Researcher: The target is the DUF3515 domain-containing protein from Actinomadura craniellae.

Target sequence: MLAGLPAGCGAGAVQVPDTSPDPAAARLCAGLRLPARVHGQERRDVEPESPRTAAWGTPAIALRCGVPRPPLLRPTSQLVTVNGVNWFPQPPGRPVTFTAVGRQAYVEVTVPPRYHPAGDVLVELGDAIKTTVPELPEGRI

Starting minibinder: DKEYEMLSFLLENFPGAKLKEYTIPRIRDEDGNIYKLRLRLFFETKKYKVTKSFIFKDKEEIDEFLKLLK

Here is the predicted structure of the unmutated complex.
């Protein structure tokens, strides 16, 4: 197999792995109304094309809707709630990946360090998630 | 103190966050016994509301942690 992925960064479509959610989660993900700009960055084409993924800027802020429950997520995990959206940050000390949890689909957002502080990104994408992806029953994540 | 350091790194991502309130709900095991305490901190900025939780074994640990926030 090839030693690296084909180079797509900055030259064309962003390589964002697709997701394979169950039909209910896929339907919710397809309903996301994602902004044309996030943190001032313009939306970019993604490969493979998917209604469940999106990217902005260079390096890319990336969103993947319908990812599996994060393997490291525990009932006692340290979450950050921003405007009613619960985020599971990874790695915990200096996170670059924030997964929305406690909803009927898991939505993974990757925020390259150049766009930190990441709060504005989480608010903007969280607003879209909050509108479309309902919460799980109280206490579930 | 790892909890304070984790909170500091988190708040770097939400500049201007000010602590507005906190709660200390109990975490119970399957038999209903108090297992741990959860400190929930509620922060606000001009733009958004941020909540962060930590788990402690008892109130004394929480009280020590809260002193570090002041």

Modeller: All structures and binding outcomes here are computed, not measured.

Researcher: Binder N13 packs against target P117 and A118, hydrogen-bonding to the A118 backbone, and binder Y48 rests on target V123. Does the N13L, Y48G mutant enhance binding?

Modeller: Yes, predicted binding improves, making it the incumbent. L13 keeps a backbone bond to target G119 and reaches F98, while G48 only grazes target N83. Leucine against an aromatic ring plausibly helps, though the mutations come together.

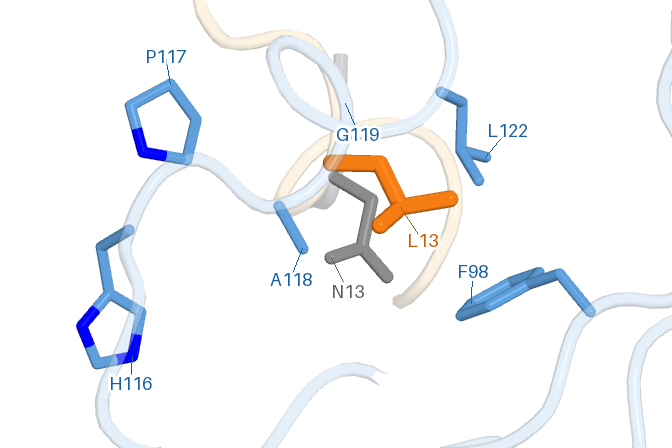
N13L beside target F98, A118 and G119, with the old side chain gray, the new one orange and target residues blue. Here and below, any dashes link polar atoms that lie close in one sampled model; the description keeps to bonds found in a majority of the models.

Researcher: Binder F9 packs on target P95 and F98, while G48, V50 and S53 skim the target's surface. How would F9W, G48H, V50D and S53N fare?

Modeller: Likely far worse than the incumbent, with no reliable docked structure. Aspartate near the target's V80 and V82 could be costly, but no mutation can be singled out.

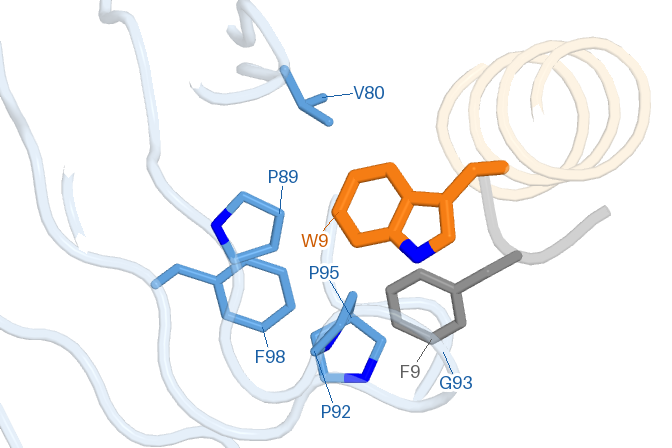
F9W near target P92, P95 and F98.

Researcher: Binder L10 grazes target V80, and binder S53 grazes target Q78 and L79. How do L10Q and S53I alter recognition?

Modeller: Predicted recognition worsens sharply. The binder finds no convincing placement, leaving no contacts to explain why.

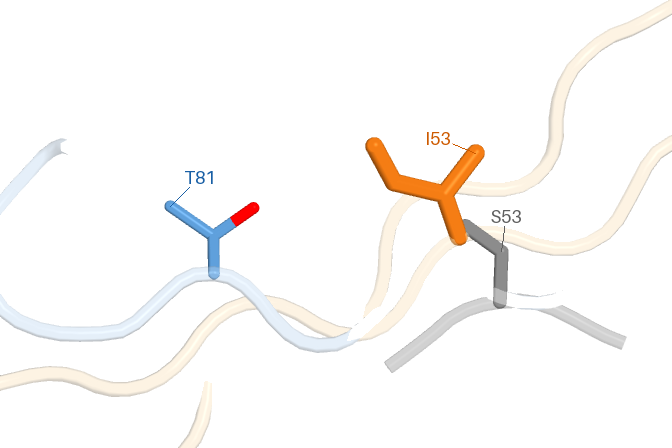
S53I near target T81.

Researcher: Rate L10M with F14I: helps, hurts or neutral? Binder L10 brushes target V80, and binder F14 lies against target V82, G119 and V123.

Modeller: It hurts badly in the prediction, and the binding mode becomes uncertain. Isoleucine may fill that hydrophobic patch less well than a ring, though L10M could contribute.

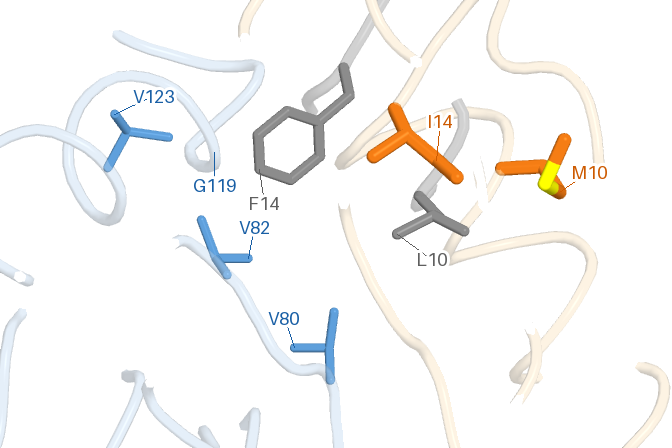
F14I and L10M near target V80, V82, G119 and V123.

Researcher: Do L13S, F14L, R38K and I55V sacrifice binding strength? Binder L13 and F14 cover the target around F98, G119 and V82, while binder R38 and I55 brush target P75 and T76.

Modeller: Yes, predicted strength falls steeply, again without a dependable complex. Shrinking two neighbouring hydrophobic anchors is a plausible cause.

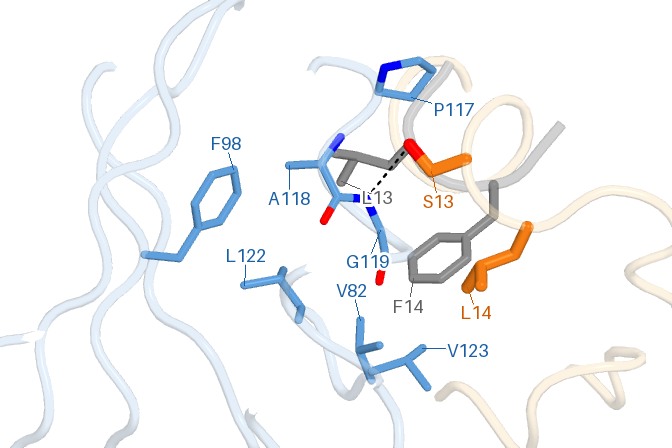
L13S and F14L near target V82, F98, G119 and V123.

Researcher: Binder F9 sits on target P95 and F98, and binder T51 pairs its backbone with target T81. Does F9N with T51I enhance binding?

Modeller: Yes, predicted binding improves, and both carry forward. N9 hydrogen-bonds to the target's G93 backbone, while I51 keeps the pairing and adds packing on T81. Either could outweigh the lost contacts, including binder F14's with target V123.

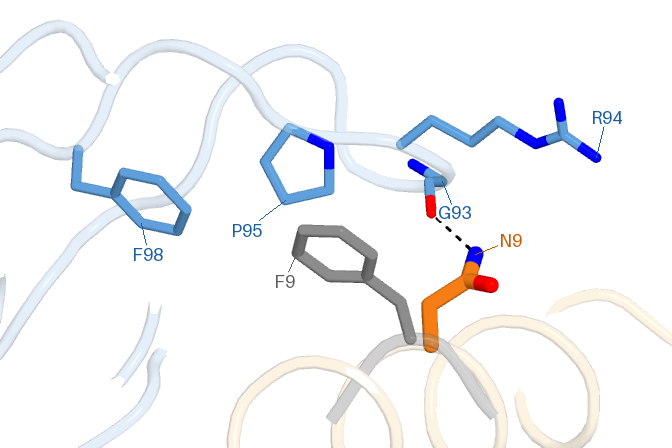
F9N beside target G93, R94, P95 and F98.

Researcher: Binder G48 hardly reaches target N83. How would G48Y, restoring the starting tyrosine, fare?

Modeller: Likely better, so it becomes the incumbent. Y48 packs on target G119, D120 and V123 and hydrogen-bonds to D120; binder N9 and E12 also engage target R94. This lone mutation favors tyrosine, suggesting that the first mutant's gain came from N13L.

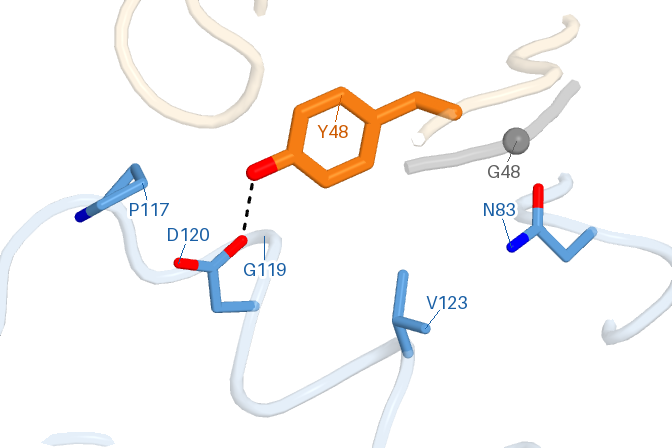
G48Y beside target G119, D120 and V123.

Researcher: Binder L10 now packs on target V80, and binder K52 skims target Q78 and L79. How do L10Q and K52F alter recognition?

Modeller: Predicted recognition improves, and both stay. Q10 hydrogen-bonds to target Q78 and the P92 backbone and packs on P95, while F52 covers target V80. The ring may take over leucine's hydrophobic job, which could explain why L10Q fared poorly in a mutant lacking it.

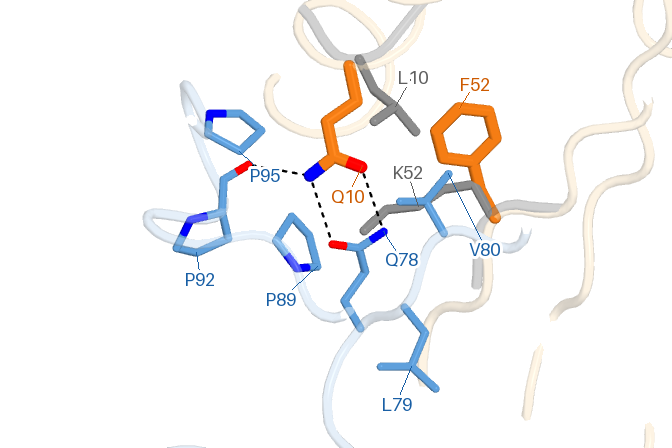
L10Q and K52F near target Q78, V80, P92 and P95.

Researcher: Rate N9R with F52G. Binder N9 bonds to the target's G93 backbone, and binder F52 covers target V80.

Modeller: It hurts predicted binding greatly. R9 brings positive charge close to target R94, G52 merely grazes target L79, and binder Q10 shifts onto V80, losing both hydrogen bonds. Repulsion and the missing ring may both matter.

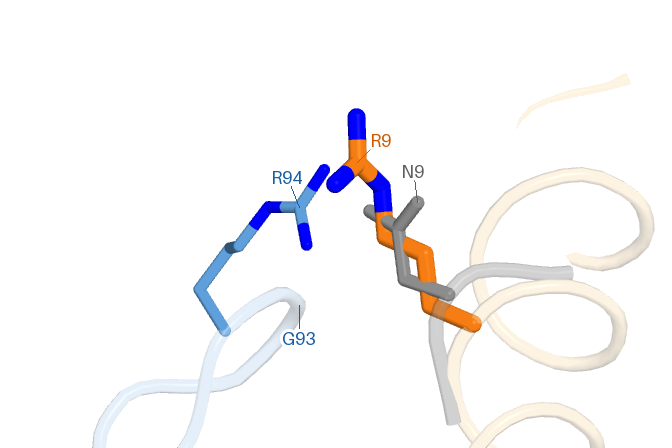
N9R beside target G93 and R94.

Researcher: Binder L13 rests on target F98, and binder I55 on target T76. Do L13T and I55L sacrifice strength?

Modeller: Yes, much predicted strength is lost. L55 still meets target T76, but T13 touches A118 instead of F98, and binder N9 and Y48 lose their bonds to target G93 and D120. Threonine is probably too short and polar here.

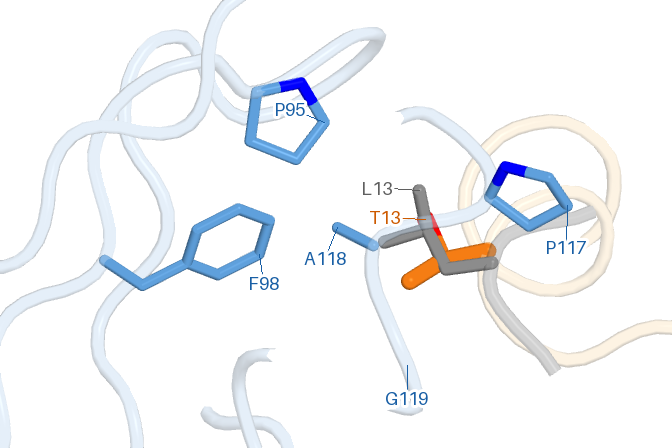
L13T near target F98, A118 and G119.

Researcher: Binder E12 lightly touches target R94 and P117, and binder S53 pairs with the target's L79 backbone. Does E12K with S53T enhance binding?

Modeller: No, predicted binding is about the same, so the incumbent stays. T53 keeps the pairing and K12 grazes target P117. Position 12 seems peripheral enough to tolerate a charge reversal.

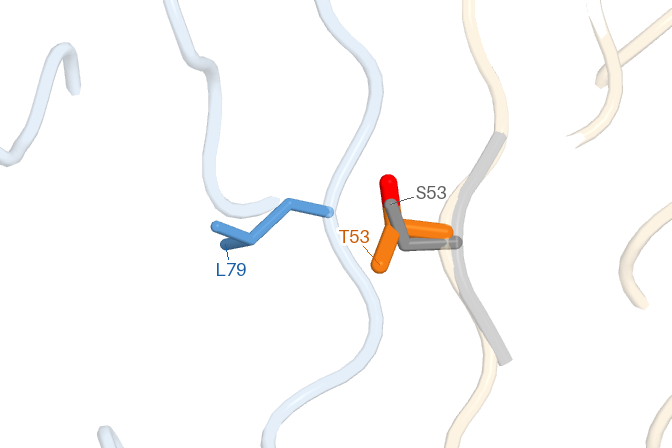
S53T beside target L79.

Researcher: Binder M6 packs on target Q78 and P92, and binder L13 on target F98. How would M6F with L13A fare?

Modeller: Likely far worse, with no trustworthy arrangement of the chains. Alanine probably cannot reach F98, and a rigid ring at position 6 might crowd the target.

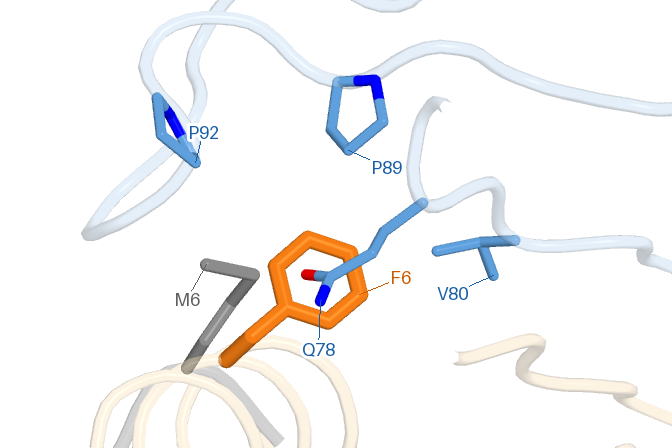
M6F near target Q78, V80, P89 and P92.

Researcher: How do L13S and K49R alter recognition? Binder L13 contacts target F98, and binder K49 bonds through its backbone to target N83.

Modeller: Predicted recognition worsens greatly. R49 keeps those bonds, while S13 trades target F98 for A118, as threonine did. Its backbone bond to target G119 survives, pointing to leucine's side chain as the loss.

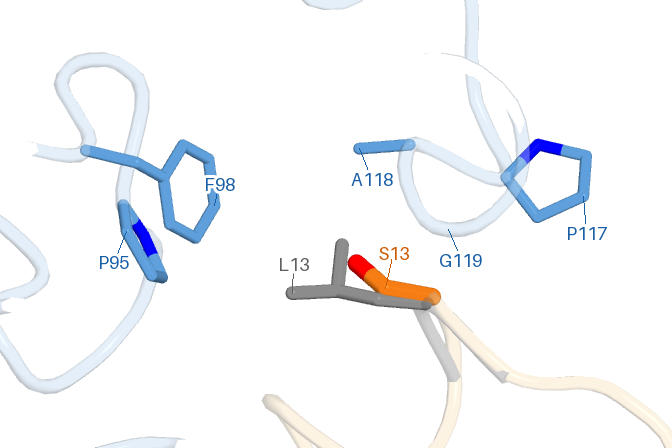
L13S near target F98, A118 and G119.

Researcher: Rate Q10H with I51V. Binder Q10 bonds to target Q78 and P92, and binder I51 pairs with and packs on target T81.

Modeller: It hurts predicted binding severely. V51 retains its contacts. H10 keeps the P92 bond and packs on target V80, P89 and P95, but loses the Q78 bond. Glutamine's flexible amide may bridge the two partners better.

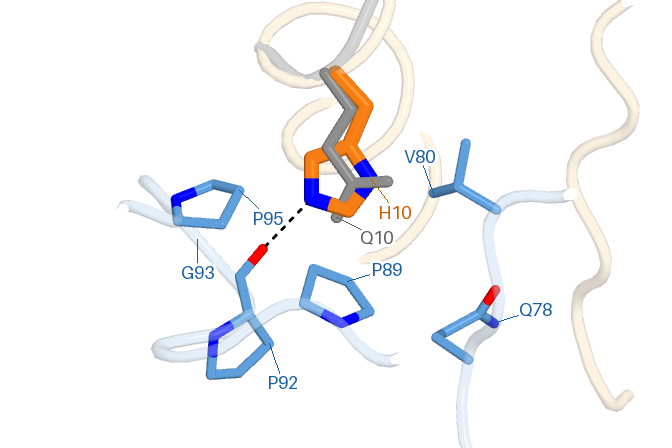
Q10H among target Q78, V80, P89, P92 and P95.

Researcher: Binder M6 packs on target Q78 and P92, and binder S53 pairs with target L79. Binder I27 grazes target T76, and binder F42 makes no lasting contact. Do M6I, I27V, F42Y and S53I sacrifice strength?

Modeller: No, predicted strength improves, and all four carry forward. I6 keeps methionine's partners, V27 and Y42 stay off the target, and I53 adds packing on L79. That hydrophobic contact may explain the gain, but it isn't isolated, and S53I fared poorly on an earlier background.

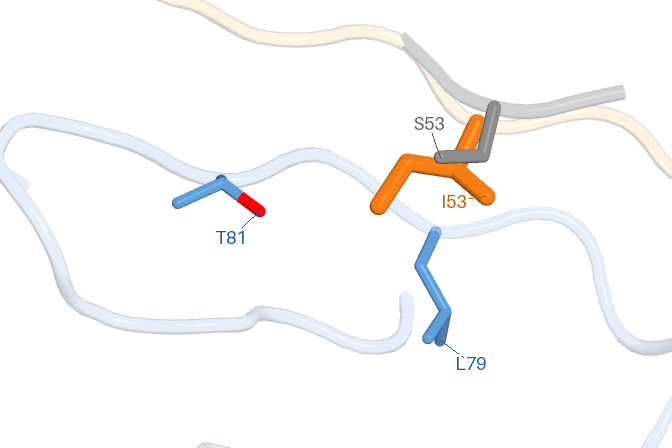
S53I beside target L79 and T81.

Researcher: Binder D1 and D58 sit in loops without steady target contact. Does D1M with D58N enhance binding?

Modeller: No, predicted binding is essentially unaltered, and the incumbent stays. Neither new residue engages the target, which probably explains it.

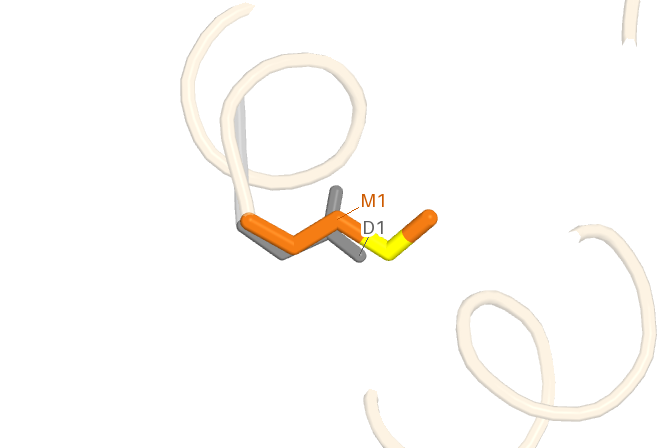
D1M, with no target residue close enough to draw.

Researcher: Which design is best overall?

Modeller: The incumbent, carrying M6I, F9N, L10Q, N13L, I27V, F42Y, T51I, K52F and S53I. Its modelled interface is confident, and its predicted binding is far better than the start's.

Final sequence: DKEYEILSNQLELFPGAKLKEYTIPRVRDEDGNIYKLRLRLYFETKKYKVIFIFIFKDKEEIDEFLKLLK

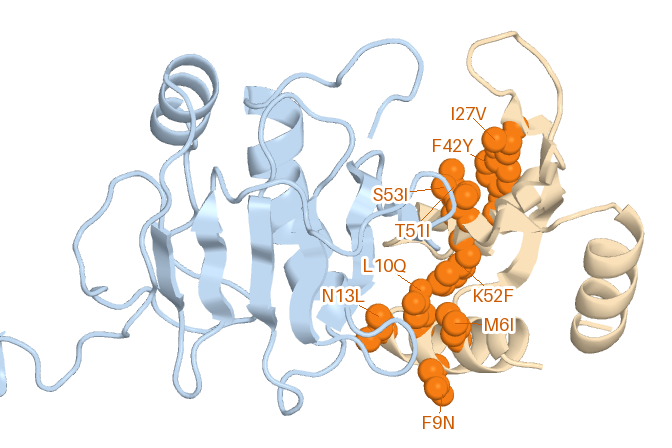
The final complex, target pale blue and binder pale orange, with side chains that differ from the start as orange spheres.

Researcher: What does this target want from a binder?

Modeller: The predictions favor a strand pairing binder positions 49, 51 and 53 with target N83, T81 and L79, with isoleucines at 51 and 53 adding packing. They favor large hydrophobic anchors: binder L13 on target F98, F14 on V80 and V82, and F52 on V80. Polar groups suit the surroundings, with binder N9 and Q10 bonding to the target's P92–R94 loop and Q78, and Y48 to target D120.

They argue against small or polar residues at binder position 13, losing the rings at 14, 48 or 52, arginine at 9 beside target R94, and histidine at 10. Most of this evidence comes from combined mutations, so these preferences are inferred and may depend on neighbouring residues.